# Editing a minibinder against a putative Haloferacaceae transposase

Target sequence: MEMEVIRTVKVKLDVPEQRRDALHQTADQFRYCANQTSEWAWRDSSNEYCVTSKEKAEDALYDRLREETDLTANLVQKGIRRAVEAVKSGVKAWKRGDRTSQPHFDS

Starting binder sequence: DDDDDFDDDIDYVAILVDRYDEDGDYVGMRVWAVFFSKSEVKDFIKDLDFKNLPDGTYEVTVILVDKDGNEKEFTTIVDVNN

Backbone model:
């Protein structure tokens, strides 16, 4: 069953313009958490030693990322966990013979 | 079943859209952070625009954060077949 939604980002832009810097900062900090986690988990190896454990990533990075950002605990955890999911998917692609690179989370 | 506690205390809303491919593998996300009233969040959710998105399964997570740091979270699954 297909689903379409016709009002999205434009509604957001109409409301937050006076708060634009704060909104961009939150989104940037979330992506920062995800990208820092991706870099840490990817290990610069040819996917041979990537970390795919969400728990290990949280244990290693959570406190630092909380100190570096203004995000809530939940948002930091979600950023870490999403990055690990992307690393896991990259490892699966590498095992299939597909192109692989460190996951990167763009704006 | 909405949360009436968030009308005047919402600090921001985080919206995460996670894409999964046909094999169920996670292939990307987008994140927006917006400043909404409760009514704007409800309208945003109803009016999410998935046209022009690649076919796939999307997990949409909305997290409302109040000024005290309390959170309320909603998640829904949307299948896109253009």
């Amino acid at each position: 069953m297909e689903m379409e939604v016709i009002r999205t980002v434009k509604v957001k832009l109409d409301v937050p313009e006076q708060r634009r810097d704060a909104l961009h900062q939150t989104a940037d900090q979330f992506r920062y958490c995800a990208n820092q986690t991706s870099e840490w988990a990817w290990r610069d190896s040819s996917n041979e030693y990537c970390v795919t454990s969400k728990e290990k990533a949280e244990d290693a990075l959570y406190d630092r990322l909380r100190e570096e950002t203004d995000l809530t605990a939940n948002l930091v955890q979600k950023g870490i966990r999403r990055a690990v999911e992307a690393v896991k998917s990259g490892v699966k692609a590498w095992k299939r013979g597909d192109r692989t690179s460190q996951p990167h989370f763009d704006s | 079943d909405d949360d009436d506690d968030f009308d005047d205390d919402i600090d921001y809303v985080a919206i995460l859209v996670d894409r999964y491919d046909e094999d169920g593998d996670y292939v990307g996300m987008r994140v927006w952070a917006v400043f909404f009233s409760k009514s704007e969040v409800k309208d945003f959710i109803k009016d999410l625009d998935f046209k022009n998105l690649p076919d796939g399964t999307y997990e949409v997570t909305v997290i409302l954060v109040d000024k005290d740091g309390n959170e309320k979270e909603f998640t829904t699954i949307v299948d896109v077949n253009n």

The target is a putative transposase N-terminal domain-containing protein from Haloferacaceae, possibly shown as just one domain. The site is mostly helical and mixes nonpolar residues (L23, F30, L75) with basic ones (R31, K78, R82, K92, R96). Loops contribute T72, F105 and S107.

All structures and binding effects here are computed, and none is measured. Each candidate is compared with the parent sequence, meaning the best design up to that point. The first parent is the 82-residue starting binder, which cannot be placed reliably on the target.

## E73V

The binder's E73, in strand 4, has no assignable contacts. With valine there, the candidate is a poorer predicted binder and is dropped. Its position on the target is also uncertain, so contacts cannot explain the difference.

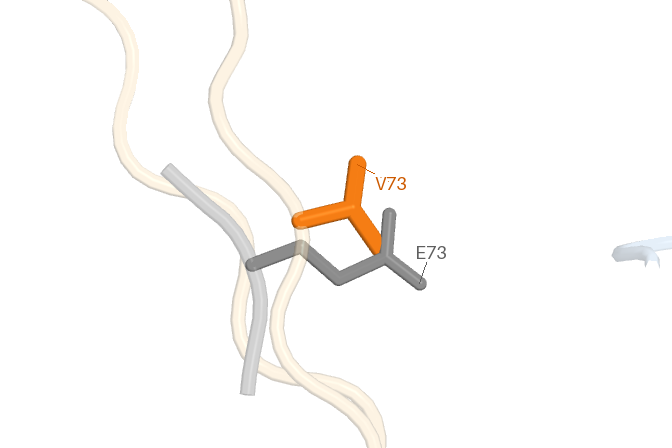
E73V with the old binder laid onto the new pose and no target residue near enough to draw; close-ups show old side chains in gray, new ones in orange and target residues in blue. Throughout, dashed lines are the polar contacts of just the one model drawn; the text follows the consensus of the predictions, so the two can differ.

## I63S

This edit puts a small polar residue in place of I63 in strand 3, whose partners are likewise unknown. The candidate scores below the parent sequence and is discarded. No dependable pose emerges to suggest why.

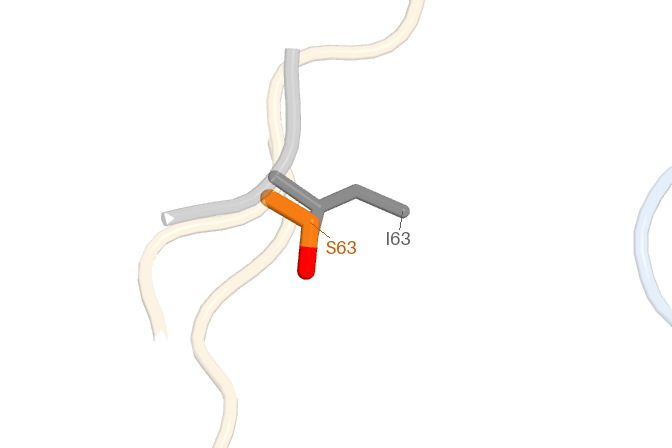
I63S with the old binder laid onto the new pose, and no target residue near enough to draw.

## A14V

A14, in strand 1 of the still unplaced binder, gains two methyl groups. Predicted affinity increases greatly, and A14V joins the parent sequence. The binder now has a credible pose, with V14 resting against the target's L75. Valine suits a β-strand and probably fills space beside this leucine that alanine leaves empty.

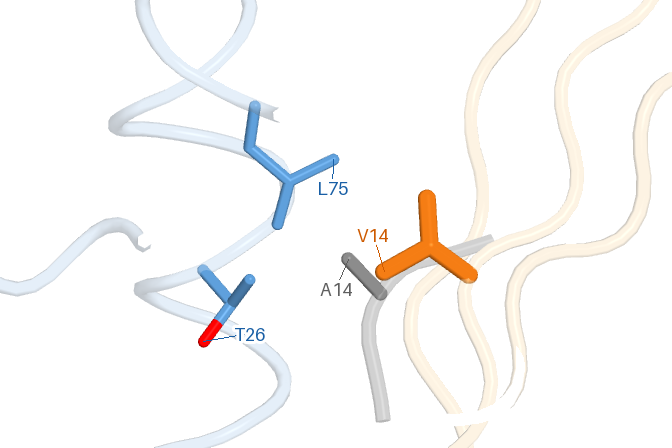
A14V with target residues T26 and L75.

## I63V

In the parent sequence, I63 of strand 3 lies against the target's K78. Shortening it to valine is predicted to diminish binding sharply, so isoleucine stays. The candidate can no longer be placed with confidence. The extra carbon may be needed to reach the nonpolar stem of the lysine or to support the binder's sheet.

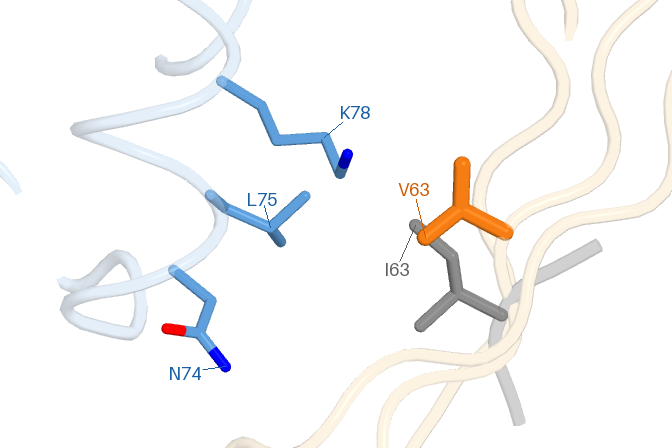
I63V with target residues N74, L75 and K78.

## D25W and D47V

The binder's loop residue D25 sits against the target's K92 and forms a salt bridge with it, while D47 in helix 2 has no lasting partner on the target. The candidate scores below the parent sequence, and neither edit is kept.

W25 contacts the target's S89 and K92, and V47 meets its V11. The binder moves, losing the backbone hydrogen bond between its V31 and the target's S107. The added nonpolar contact may not repay the lost charge pair, though the two edits cannot be separated.

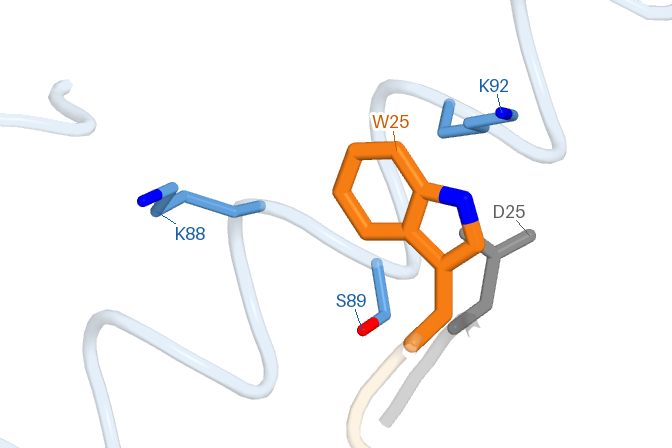
D25W with target residues K88, S89 and K92.

## Y12S

Y12 in strand 1 leans on the target's L23. Serine makes this a much poorer predicted binder, and tyrosine is retained.

S12 holds no regular contact, and the binder repositions. Its V34 and F36 reach the target's L23 and R19, respectively, but its R30 leaves the target's S107, and V31 loses both R31 and S107. The ring covering L23 seems to help hold the whole sheet in place.

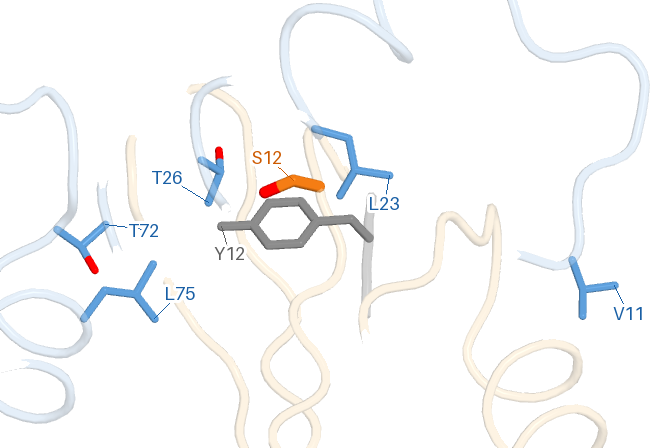
Y12S with target residues V11, L23, T26, T72 and L75.

## W32I and F35V

W32 in strand 2 grazes the target's M3, and F35 in the following loop grazes its L23. With both aromatics made smaller, predicted affinity decreases, and the pair is rejected.

I32 has no persistent contact, while V35 sits more fully against L23. In an altered pose, binder residues V17, R19 and Y26 engage the target's I6, E4 and M3, respectively, but V31 loses its hydrogen bond to S107. That loss may outweigh the gains; neither edit can be singled out.

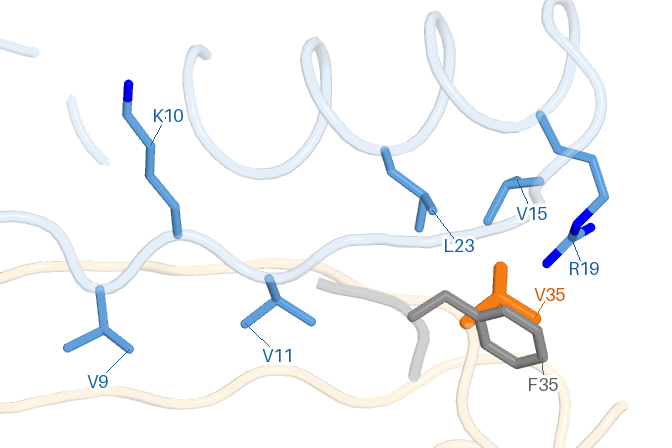
F35V with target residues V9, K10, V11, V15, R19 and L23.

## D25S

Serine alone replaces the loop aspartate that pairs with the target's K92. The candidate scores far below the parent sequence and is set aside.

S25 hydrogen-bonds to K92, but the binder shifts, its Y12 leaving the target's L23 and its V31 losing the bond to S107. A neutral hydrogen bond appears to be a poor substitute for the salt bridge.

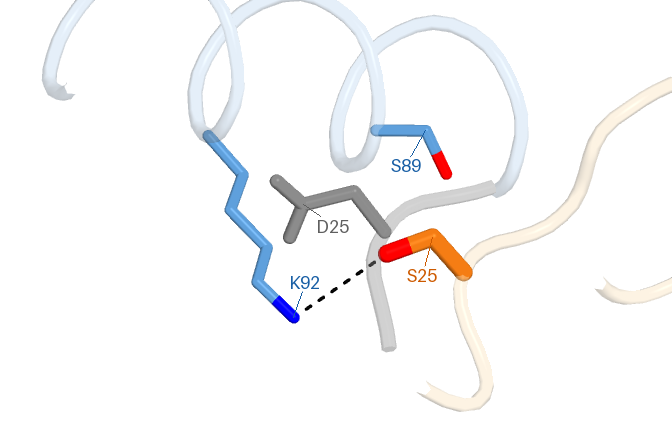
D25S with target residues S89 and K92.

## D25P and E59M

Proline replaces D25, the partner of the target's K92, and methionine replaces E59 in strand 3, which only brushes the target's R82. Together they are predicted to diminish binding greatly and are not kept. No reliable pose remains. Removing two acids near basic target residues could be responsible, as could proline's constraint on the loop.

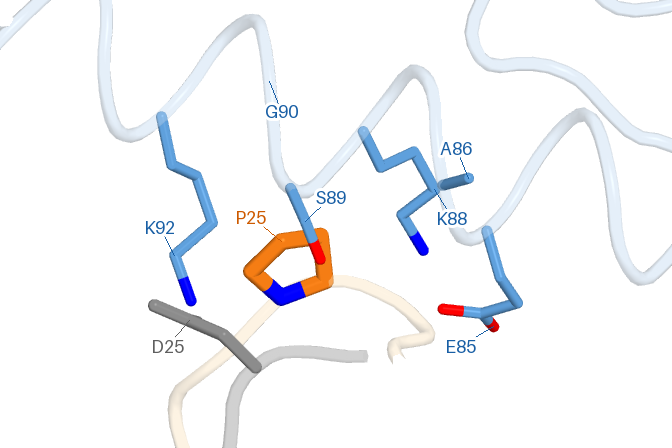
D25P, with the variant laid onto the earlier design's pose, and target residues E85, A86, K88, S89, G90 and K92.

## D25L

Here D25, salt-bridged to the target's K92, becomes a nonpolar residue of similar shape. The result is a poorer predicted binder, so aspartate remains.

L25 lies against the target's S89 and K92. The binder settles differently, with its D23 gaining a salt bridge to the target's R96 and its V31 losing the bond to S107. These new contacts may partly offset the missing charge, which would explain a smaller drop than with serine.

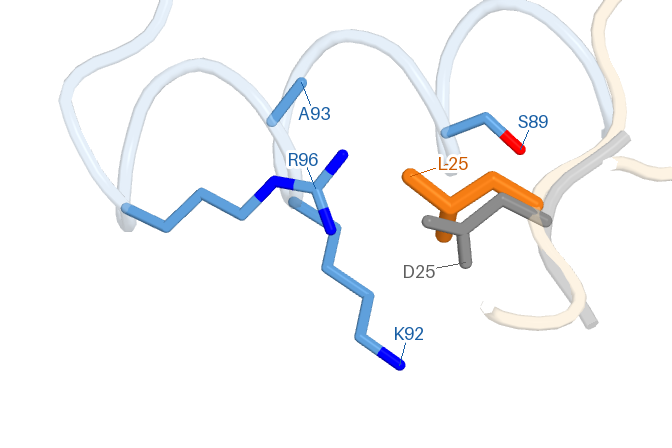
D25L with target residues S89, K92, A93 and R96.

## D25N and A33H

Asparagine keeps the shape of D25 without the charge that pairs with the target's K92. Histidine replaces A33 in strand 2, which nestles against the target's L23 and T26. Predicted affinity decreases steeply, and both edits are dropped.

N25 still touches and hydrogen-bonds to K92, but H33 finds no stable partner. The displaced binder gains contacts with the target's M3 and E4, while its V31 loses the target's R31 and S107. Lost charge, crowding at position 33, or both could account for this.

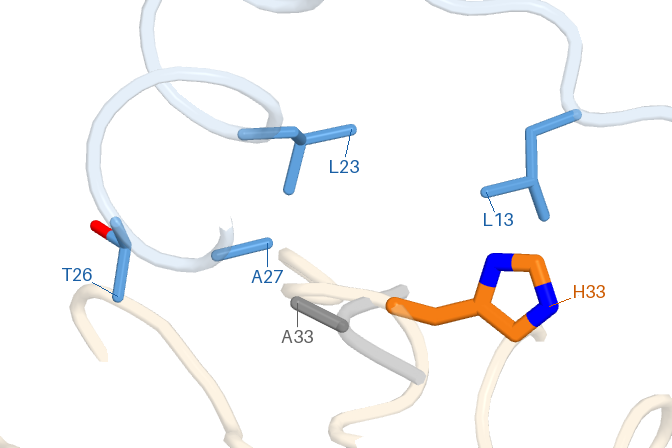
A33H with target residues L13, L23, T26 and A27.

## F35V and F36L

Of these neighboring loop residues, F35 makes slight contact with the target's L23 and F36 has no consistent contact. The candidate scores above the parent sequence and replaces it, carrying A14V, F35V and F36L forward.

V35 fits against L23, while L36 stays unengaged. The pose adjusts, and the binder's D23 gains a backbone hydrogen bond to the target's K92. Smaller side chains may let the loop seat more snugly. F35V also appears in the lower-scoring pair with W32I, however, and neither of the present edits is tested alone.

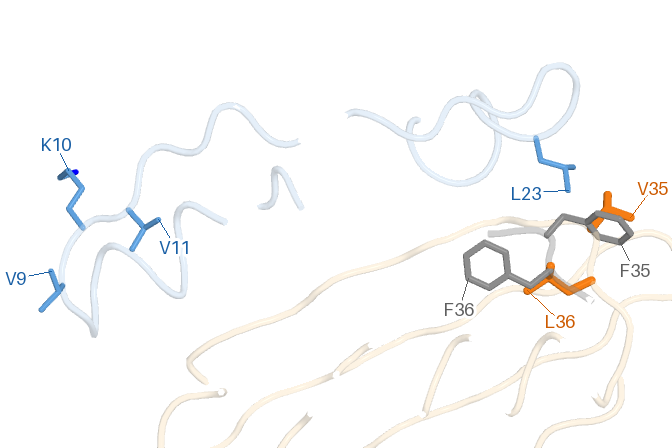
F35V and F36L with target residues V9, K10, V11 and L23.

## L16K

L16 in strand 1 presses against the target's F30. Lysine is predicted to diminish binding severely and is rejected. The model no longer finds a trustworthy placement. The edit probably both spoils a hydrophobic contact and brings positive charge near the target's K78 and R82.

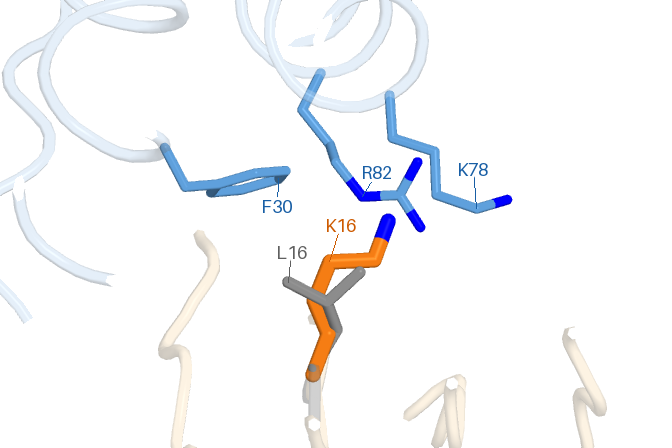
L16K, with the variant laid onto the earlier design's pose, and target residues F30, K78 and R82.

## D18A and V41I

D18 in strand 1 forms a salt bridge with the target's R82, whereas V41 in helix 2 makes no sustained contact. This candidate is a poorer predicted binder, and the parent sequence stands.

A18 just reaches R82, and I41 remains off the interface. The binder's Y20, M29 and E40 gain contacts with the target's E85, R82 and L13, respectively, but D23 loses its bond to K92. The missing salt bridge is a plausible cause, although V41I may contribute.

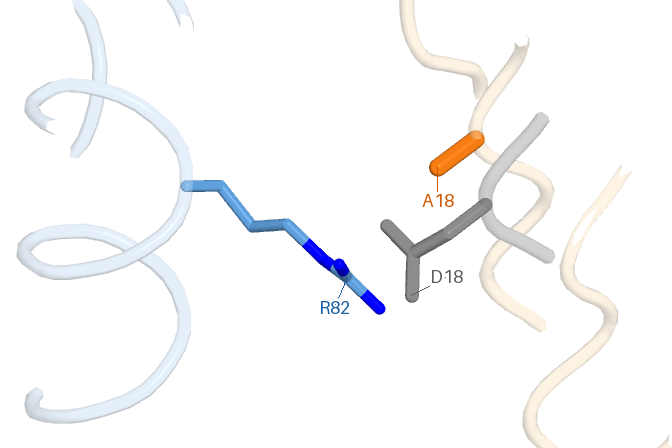
D18A with target residue R82.

## D23K and G69R

The loop residue D23 has a backbone hydrogen bond to the target's K92, and G69 in strand 4 skims its T72. With both made basic, predicted affinity is about unchanged, and the edits are not adopted.

K23 lies near the like-charged R96 of the target, while R69 hydrogen-bonds to the backbone of its D70. The binder's D25 trades its close fit against K92 for one against S89. Repulsion and the new bond may roughly cancel.

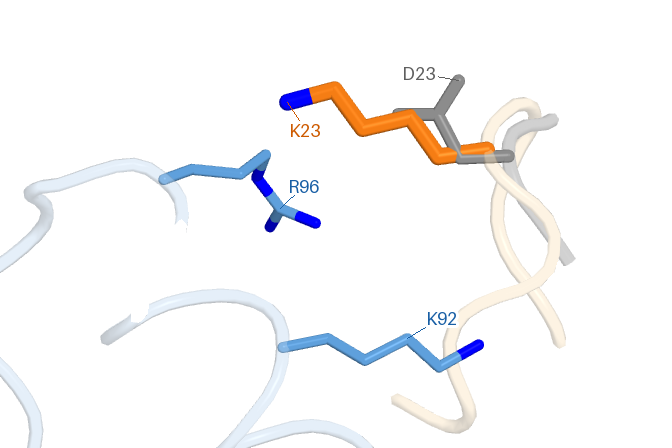
D23K with target residues K92 and R96.

## R30T

R30 in strand 2 rests against the target's S107. The threonine candidate scores about level with the parent sequence, which keeps its arginine.

T30 touches the target's I6 and S107 and hydrogen-bonds to S107 and the backbone of V5 and I6. The binder's M29, L48 and Y58 also gain contacts, while D23 loses its bond to the target's K92. These changes do not explain the tie, but show that more contacts need not mean stronger predicted binding.

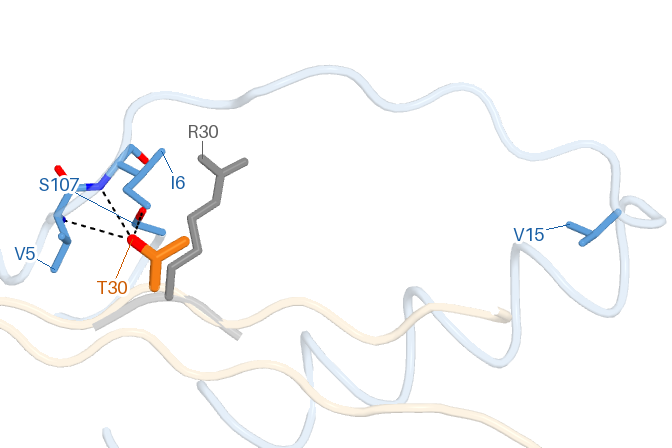
R30T with target residues V5, I6, V15 and S107.

## V14A and V31P

V14, which sits against the target's L75, reverts to alanine. Proline replaces V31 in strand 2, which contacts the target's F30 and R31 and shares a backbone hydrogen bond with its S107. The candidate scores far below the parent sequence and is discarded.

A14 hardly reaches L75, and P31 keeps only F30. The binder's L16 gains the target's K78, but its R30 leaves S107. Proline lacks the amide hydrogen used in strand pairing, and the reversion undoes an earlier gain, so both edits plausibly contribute.

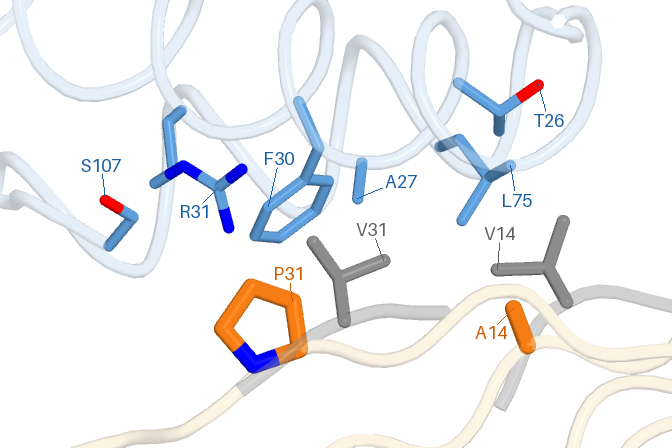
V31P and V14A with target residues T26, A27, F30, R31, L75 and S107.

## Final design

The best design carries A14V, F35V and F36L. It is a far better predicted binder than the start, and its interface is modelled with confidence.

Final binder sequence: DDDDDFDDDIDYVVILVDRYDEDGDYVGMRVWAVVLSKSEVKDFIKDLDFKNLPDGTYEVTVILVDKDGNEKEFTTIVDVNN

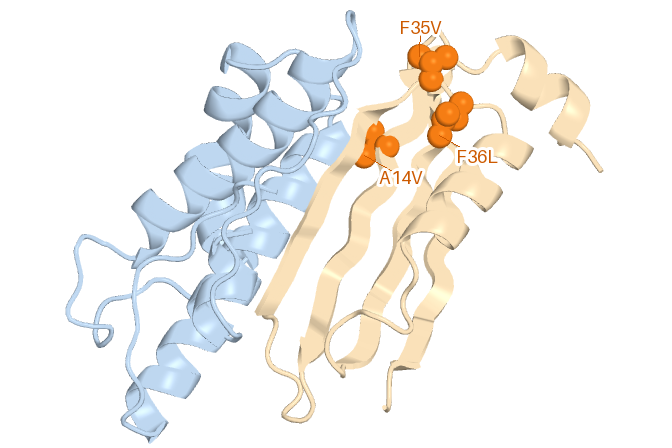
The final complex, with the target in pale blue, the binder in pale orange and side chains that differ from the start as orange spheres.

## What the target wants from a binder

The predictions favor a sheet with well-fitted nonpolar side chains. Single edits support the binder's Y12 on the target's L23, V14 on L75, L16 on F30 and I63 on K78. The binder's M29, V31, A33 and V35 extend this surface, and its Y26 contacts the target's M3, R82, E85 and A86, though none is tested alone.

Acidic side chains suit the surrounding basic residues. The binder's D25 pairs with the target's K92 and R96, and every candidate replacing it scores lower. Its D18 pairs with R82 and E73 with K78, while E71 hydrogen-bonds to T72 and N74.

Backbone hydrogen bonds join the binder's V27 and V31 to the target's E4 and S107, and the latter bond is missing in many lower-scoring candidates. Binder position 30 accepts arginine or threonine.

The predictions disfavor shrinking binder residues 12, 14 or 63, putting lysine at 16, or removing the charge at 25. Evidence from paired edits also cautions against alanine at 18, proline at 31 and histidine at 33.